Biochemist: The target is homoserine kinase type II from Alphaproteobacteria: MVTVFDLWFTREYDHREDTELHIGIYATEPEALAAIEALREKPGFCEYPDGFDVIPTKLGLTGWQDGFVTSIGPPPKDATGEAFDLPAWL

The starting antibody Fv, numbered sequentially along each chain, is: VH: EVQLVESGGGLVQPGGSLRLSCAASGFTVSSYWMNWVRQAPGKGLEWVGEIKSEPYGGTTHYAESVKGRFTISRDDSKNSLYLQMNSLKTEDTAVYYCARQWVRRYLGELVPTSFDPWGQGTTVTVSS VL: DIVMTQTPLSLSVTPGQPASISCKSSQSLVDSYGHTHLNWVLQKPGQSPQRLIYEVSNRSSGVPDRFSGSGSGTDFTLKISRVEAEDVGVYYCMQLFGLPTFGQGTKLEIK

Co-folded model of the target and the binder:
């Protein structure tokens, strides 16, 4: 199974939406590192250099093998109006 | 242009104190791990210490030869790194460089990568 | 501390000839994900150090392809396929697996 290198830039924030950028997919890790070198001094990237993340990924793996369910509407509430245990970001 | 410029070197007697500065331009110092490295006359490079970026608490670490005598700090309003040197010894005589450290991730885990750029250096001479 | 040992400490090379510098670490520089934290740094005469090669074999921007790094575990090599006058200086290996440490340096001179 062939492994490729998926390059992302992520920056987590406490009080706003996280930054999550897909940079590219590379055949080798050195190619992903070369892309980091080309971008690291650019605006945004230079302010959070730890945000570059190289993720090895095997081609041909199928996700969602158990399927998924669709959430409908806002989080359900109990009789008092309090929301049930859904992730706060929903 | 990304640059680091050290200053504050000079002649000082043993037991004295000196504060070195490293002014950064073209990038934000608190976003990077930063290092001090020294080079005694005619000798090789010796790591002195580090300060981690703000997301990692600005934690410092030091070479055993300077621990307890040297303190690294950062002033974000001046975009500058400092090295406070106390109880100086003749063996502290060197050119002092600051260097920016790159760190990347792999599967979310930190990968310390390299030092780039380096400053021009500032000379400290400890002599009677 | 991780001890880095370079050989030779001095090289005198005729222009156009190859050069090879060895660096050995007192312990493996390979992390749990297989990354090797070995760097090469060049200090040209009268200049400050500059990044040459990172993570064993990756050349910094602007470094000619006559420079190559190789090695594994504890044994590393920097090669210059054809030495030029601009290559003179002192070459240091440096590790970032633990607290940073440097080799003693290898001075490259032109014959």
């Amino acid at each position: 199974m062939v492994t490729v290198f998926d390059l992302w830039f992520t920056r987590e924030y406490d009080h706003r939406e996280d930054t999550e950028l897909h940079i590219g997919i590379y055949a080798t890790e050195p190619e992903a590192l070369a892309a980091i070198e080309a971008l690291r001094e650019k605006p945004g990237f230079c302010e959070y250099p730890d945000g570059f993340d190289v993720i090895p990924t095997k081609l041909g793996l199928t996700g969602w093998q158990d399927g998924f369910v669709t959430s409908i509407g806002p989080p359900p509430k109990d009789a008092t109006g309090e929301a049930f245990d859904l992730p706060a970001w929903l | 242009e990304v640059q680091l410029v050290e200053s504050g070197g000079g002649l000082v007697q043993p037991g004295g104190s000196l504060r070195l500065s490293c002014a950064a331009s073209g990038f934000t110092v608190s976003s990077y791990w930063m290092n001090w490295v020294r080079q005694a006359p005619g000798k090789g490079l010796e790591w002195v210490g580090e300060i981690k970026s703000e997301p990692y608490g600005g934690t410092t670490h030091y070479a055993e030869s300077v621990k307890g005598r040297f303190t690294i700090s950062r002033d974000d309003s001046k975009n500058s790194l400092y090295l406070q040197m106390n109880s100086l010894k003749t063996e502290d005589t060197a050119v002092y460089y600051c260097a920016r450290q790159w760190v990347r991730r792999y599967l979310g885990e930190l990968v310390p990568t390299s030092f780039d750029p380096w400053g021009q250096g500032t000379t400290v001479t400890v002599s009677s | 501390d991780i001890v880095m040992t370079q050989t030779p400490l001095s090289l005198s090379v005729t222009p156009g000839q190859p050069a090879s510098i060895s660096c050995k670490s007192s312990q493996s520089l390979v992390d749990s994900y297989g990354h090797t934290h070995l760097n090469w740094v060049l200090q040209k005469p009268g200049q400050s150090p500059q990044r040459l090669i990172y993570e064993v074999s990756n050349r910094s921007s602007g470094v000619p392809d006559r420079f190559s790094g190789s090695g594994s575990g504890t044994d590393f090599t920097l090669k210059i396929s054809r030495v030029e006058a601009e290559d003179v200086g002192v070459y240091y290996c440096m590790q970032l697996f633990g607290l940073p440490t440097f080799g003693q340096g290898t001075k490259l001179e032109i014959k």

Structural biologist: All structures and binding outcomes here are computed predictions, and none has been measured.

Biochemist: In CDR-H3, HC Arg104 forms a salt bridge with target Glu29 and touches Leu33, while the HC Gly108 backbone hydrogen-bonds to target Asp53. What does HC R104L/G108A do to predicted binding?

Structural biologist: Decline. No reliable pose emerges. Losing the salt bridge is a plausible cause, but the two edits cannot be separated.

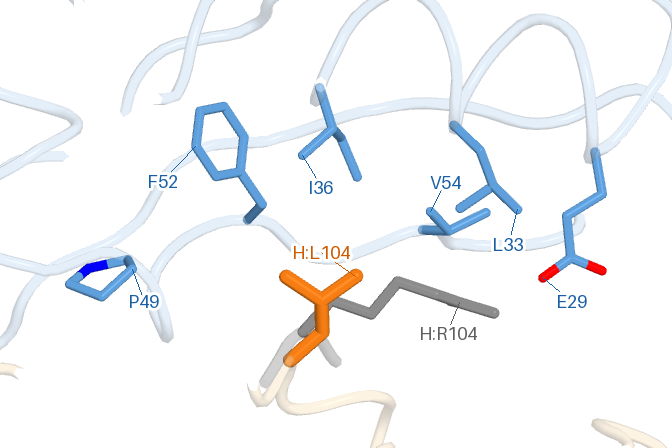
HC R104L is overlaid on the parent pose near target Glu29 and Leu33, with the old side chain gray, the new one orange and target residues blue. These views use one predicted model apiece and draw its polar contacts as dashes; the discussion ignores those that don't recur across predictions.

Biochemist: HC Arg100, in the same loop, pairs with target Glu41 but sits near the positive Arg40. Is HC R100Y a stronger or weaker binder than the parent?

Structural biologist: Weaker, by prediction, and its placement is uncertain. The salt bridge probably outweighs any repulsion from target Arg40.

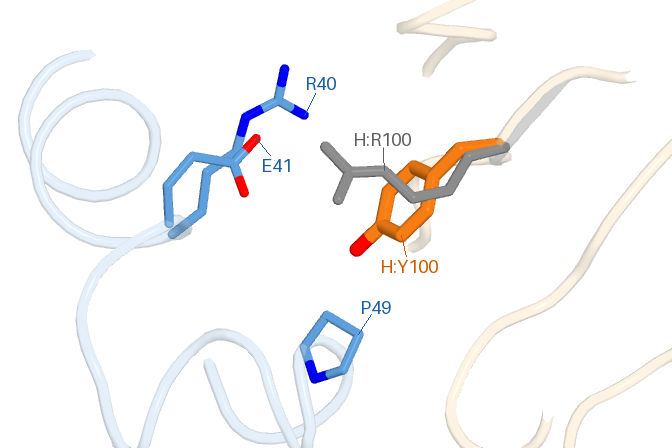
HC R100Y is overlaid on the parent pose near target Arg40 and Glu41.

Biochemist: HC Trp102 in CDR-H3 rests against target Arg40 and Pro49. How does HC W102D alter recognition?

Structural biologist: Predicted recognition worsens, with no dependable pose. Aspartate could attract the arginine, but apparently that cannot replace a broad aromatic surface.

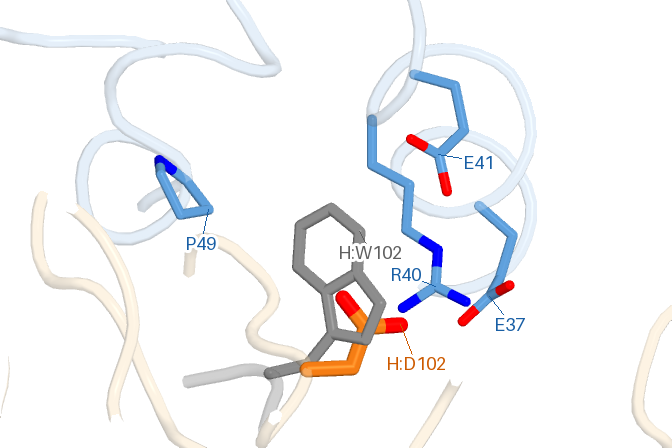
HC W102D is overlaid on the parent pose beside target Arg40 and Pro49.

Biochemist: HC Ser31 in CDR-H1 touches target Glu47 and hydrogen-bonds to its backbone, while LC Ser60 in CDR-L2 makes no steady contact. HC S31N with LC S60A: good idea or bad?

Structural biologist: Good idea; predicted affinity rises, and this becomes the parent. HC Asn31 still touches target Glu47, here without the hydrogen bond, and HC Leu107 gains contact with target Ile55. That does not clearly explain the gain, and neither edit can be credited alone.

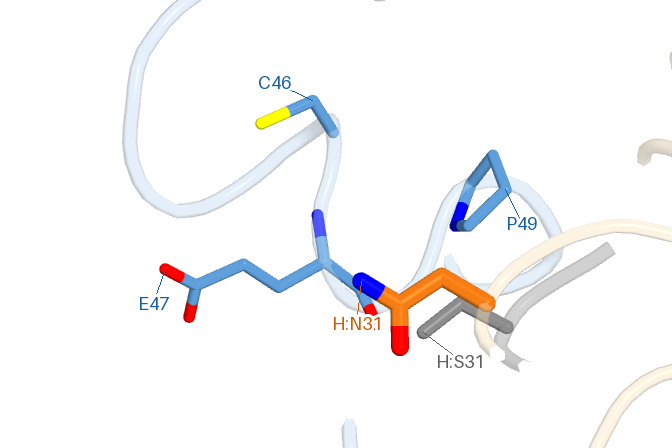
HC S31N is shown with target Cys46, Glu47 and Pro49.

Biochemist: HC Leu107 in CDR-H3 makes backbone hydrogen bonds to target Asp53 and Val54 and lies against Ile55 and Pro56. LC Glu55 in CDR-L2 sits near the like-charged target Glu29. Does HC L107N with LC E55Y improve or worsen binding?

Structural biologist: It worsens predicted binding greatly, leaving no trustworthy pose. Asparagine may suit that hydrophobic patch poorly, though either edit could be responsible.

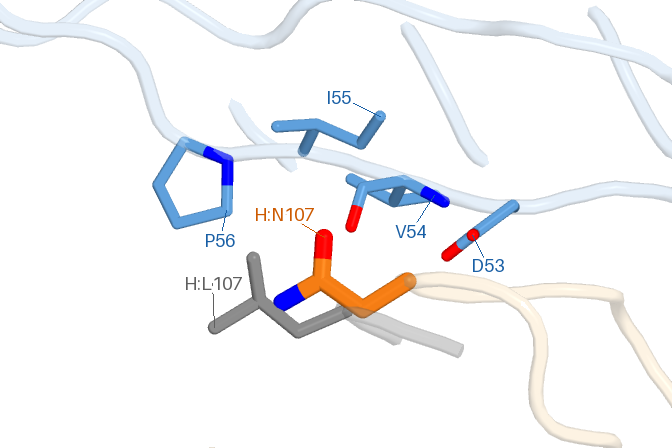
HC L107N is overlaid on the parent pose near target Ile55 and Pro56.

Biochemist: HC Arg105 in CDR-H3 pairs backbone to backbone with target Phe52 and Val54, touches Asp53 and hydrogen-bonds to the Asp50 backbone. How does HC R105K bind compared with the parent?

Structural biologist: More tightly, in the prediction, so it is carried forward. Lysine keeps the backbone pairing and the contact with target Asp53, but drops the Asp50 bond, which seems dispensable. LC Tyr54 stops packing against target Glu37, and LC Glu55 is no longer close to target Glu29, perhaps easing repulsion.

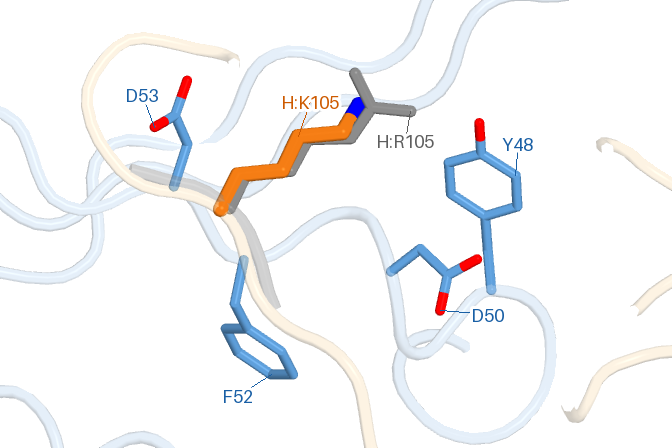
HC R105K is shown with target Asp50, Phe52 and Asp53.

Biochemist: HC Glu54 in CDR-H2 has no consistent target contact. What is the predicted effect of HC E54K?

Structural biologist: None, so the parent stays. HC Tyr56 gains a hydrogen bond to target Asp50, but the lysine finds no steady partner, which may be why the charge reversal matters little.

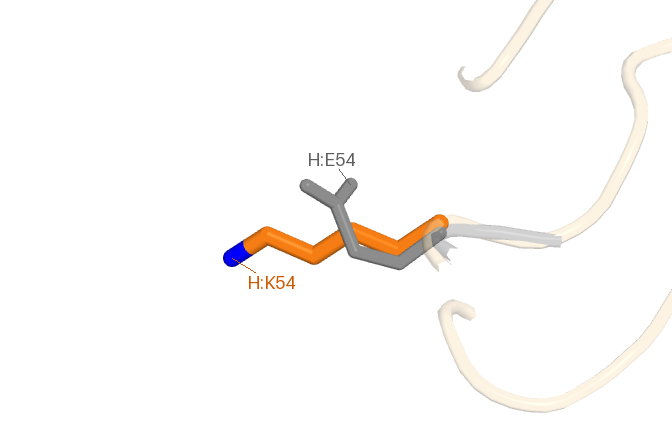
HC E54K is shown with the parent overlaid on the mutant pose and no target residue close enough to draw.

Biochemist: HC Val103 in CDR-H3 only grazes target Pro49 and Asp50. Is the HC V103Y mutant stronger or weaker?

Structural biologist: Much weaker, as modelled, and it cannot be placed reliably. There may be too little room for a ring.

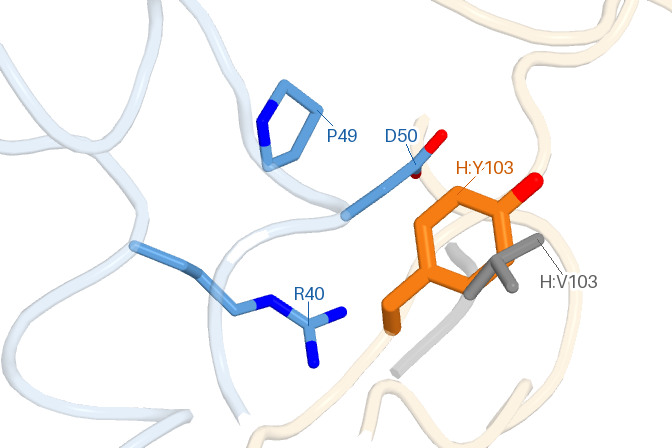
HC V103Y is overlaid on the parent pose near target Pro49 and Asp50.

Biochemist: HC Tyr32 in CDR-H1 hydrogen-bonds to the backbone of target Cys46 and leans on Pro49. How does HC Y32E alter recognition?

Structural biologist: Predicted recognition worsens sharply. Glutamate forms a salt bridge with target Arg40, but both tyrosine contacts go and the pose shifts. HC Asn31 also loses a hydrogen bond that it makes to the target Glu47 backbone in the current parent. The new charge pair seems poor compensation.

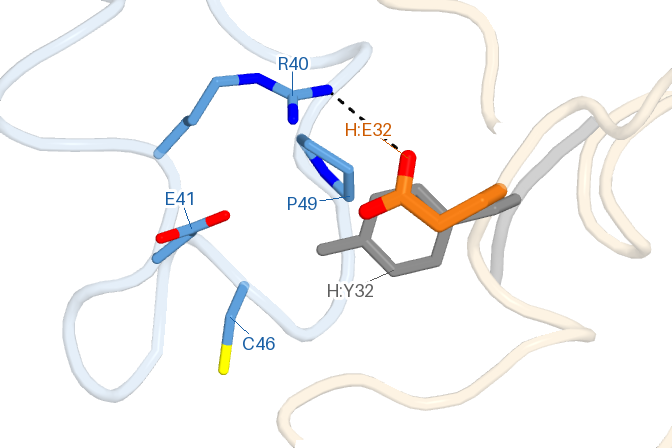
HC Y32E is shown with target Arg40, Cys46 and Pro49.

Biochemist: In this parent, HC Trp102 lies against target Arg40. HC W102A: good idea or bad?

Structural biologist: Bad idea; computed binding drops steeply, with no convincing pose. Since aspartate also loses here, the large ring itself probably matters.

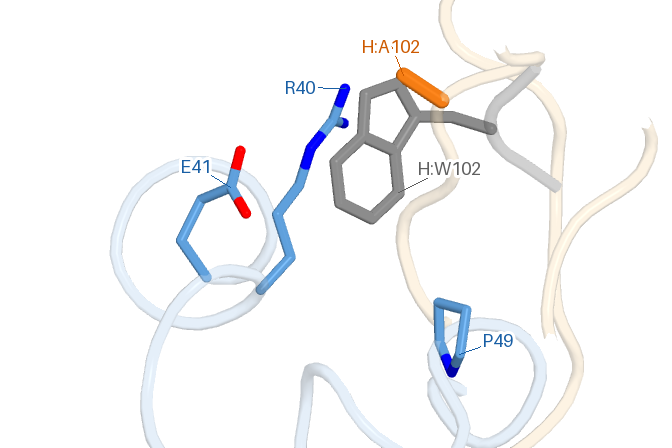
HC W102A is overlaid on the parent pose near target Arg40 and Pro49.

Biochemist: Back to HC Tyr32 and its contacts with target Cys46 and Pro49. Does HC Y32D improve or worsen binding?

Structural biologist: It is predicted to worsen it greatly. Aspartate trades those contacts for a salt bridge with target Arg40, while HC Trp33 and HC Ser53 gain hydrogen bonds to target Asp50. Even together, these apparently cannot replace the tyrosine.

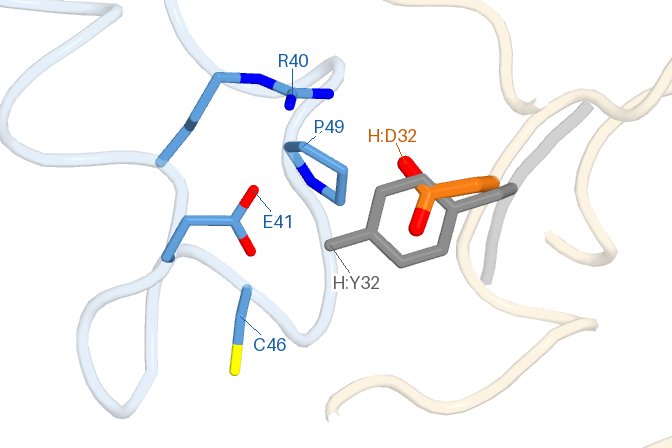
HC Y32D is shown with target Arg40, Cys46 and Pro49.

Biochemist: HC Pro55 in CDR-H2 touches target Tyr48, and HC Leu107 runs along the target strand from Asp53 to Pro56. How does HC P55F/L107H bind compared with the parent?

Structural biologist: Far more weakly, by prediction. Both new residues keep the old contacts, so these do not explain the loss, and neither edit can be singled out.

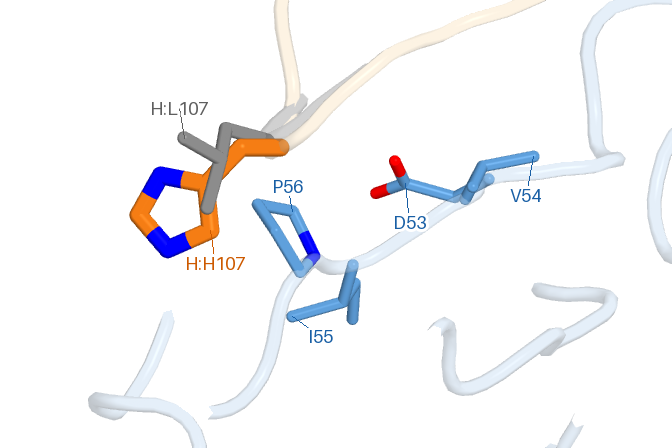
HC L107H is shown with target Asp53, Val54, Ile55 and Pro56.

Biochemist: HC Tyr32 meets target Pro49 and bonds to the Cys46 backbone. What is the predicted consequence of HC Y32F?

Structural biologist: Decline. The ring stays against target Pro49, and LC Tyr54 regains contact with target Glu37, but the Cys46 bond is gone. The loss is smaller than with either acid, suggesting that ring and hydroxyl both contribute.

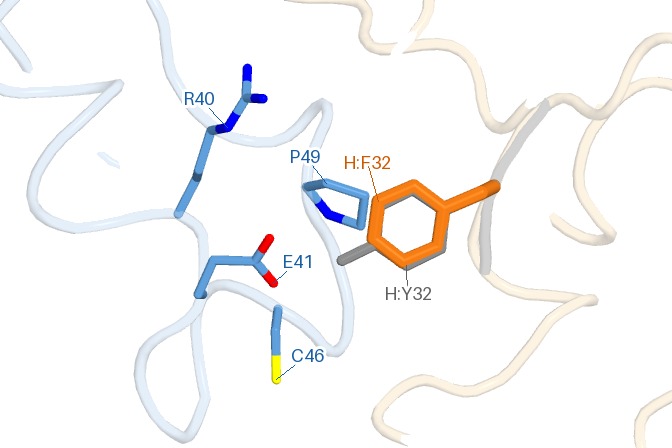
HC Y32F is shown with target Cys46 and Pro49.

Biochemist: HC Arg104 pairs with target Glu29 and touches Leu33. Is the HC R104Y mutant stronger or weaker?

Structural biologist: Far weaker, as computed. Tyrosine nestles against target Leu33, Ile36 and Val54, but the salt bridge goes and the pose shifts. HC Tyr32 loses its bond to target Cys46, and LC His35 its packing against target Glu29. The charge pair probably helps position the loop, which also fits the leucine mutant.

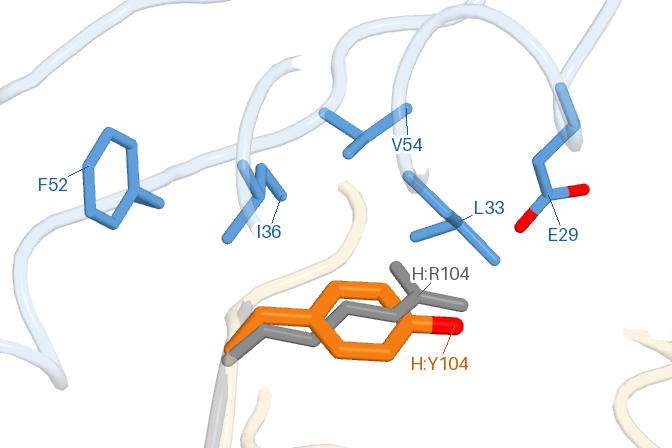
HC R104Y is shown with target Glu29, Leu33, Ile36 and Val54.

Biochemist: LC His35 in CDR-L1 touches and hydrogen-bonds to target Glu29. How does LC H35L alter recognition?

Structural biologist: Modelled recognition becomes much worse. Leucine hardly reaches target Glu29, HC Tyr106 loses contact with that residue, and the like-charged LC Glu55 comes close to it. HC Ser53 gains a hydrogen bond to target Asp50, but a polar partner for target Glu29 seems to matter more.

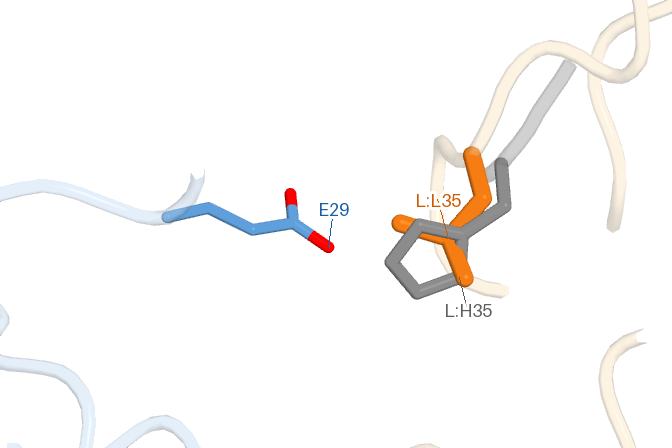
LC H35L is shown with target Glu29.

Biochemist: HC Val103 just brushes target Pro49 and Asp50. HC V103N: good idea or bad?

Structural biologist: Good idea; expected affinity rises, and the edit is kept. Asparagine touches and hydrogen-bonds to target Asp50, which HC Leu110 now contacts too. A compact polar group probably fits where tyrosine is too bulky.

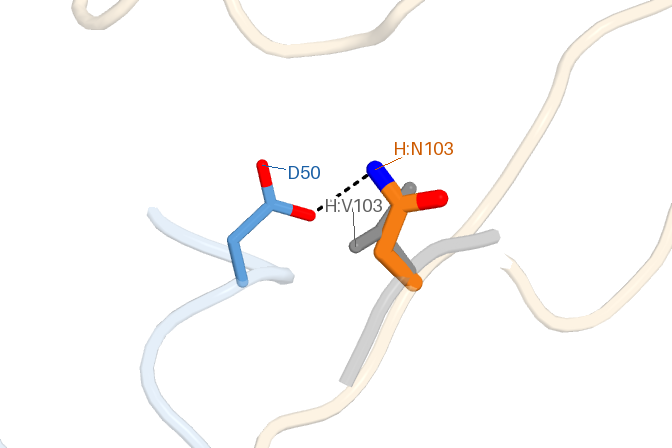
HC V103N is shown with target Asp50.

Biochemist: Which design comes out best overall?

Structural biologist: The one with HC S31N/V103N/R105K and LC S60A, predicted to bind far better than the start through a confidently modelled interface: VH: EVQLVESGGGLVQPGGSLRLSCAASGFTVSNYWMNWVRQAPGKGLEWVGEIKSEPYGGTTHYAESVKGRFTISRDDSKNSLYLQMNSLKTEDTAVYYCARQWNRKYLGELVPTSFDPWGQGTTVTVSS VL: DIVMTQTPLSLSVTPGQPASISCKSSQSLVDSYGHTHLNWVLQKPGQSPQRLIYEVSNRASGVPDRFSGSGSGTDFTLKISRVEAEDVGVYYCMQLFGLPTFGQGTKLEIK

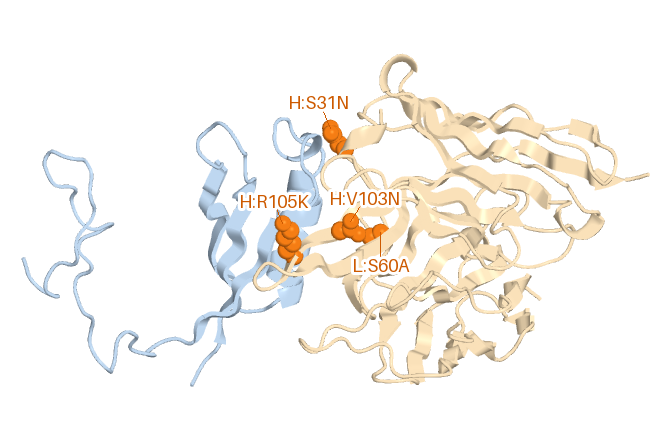
The final complex shows the target in pale blue and the binder in pale orange, with side chains that differ from the start as orange spheres.

Biochemist: So what does this target want from a binder?

Structural biologist: The predictions favor a CDR-H3 whose backbone pairs with the target strand at Phe52 and Val54, with lysine preferred to arginine at HC 105. HC Leu107 covers target Ile55 and Pro56, though it is only ever changed alongside another edit.

Around that strand, they favor charged or polar partners for the target's acids: HC Arg104 and LC His35 for Glu29, HC Arg100 for Glu41, and HC Asn103 for Asp50. They also favor two aromatics: HC Trp102 against target Arg40, and HC Tyr32 against target Pro49, with its hydroxyl available to the Cys46 backbone.

They argue against shrinking those rings or swapping them for acids, putting a bulky ring at HC 103, and trading the partners of target Glu29 and Glu41 for hydrophobic or uncharged aromatic side chains, even when new contacts appear.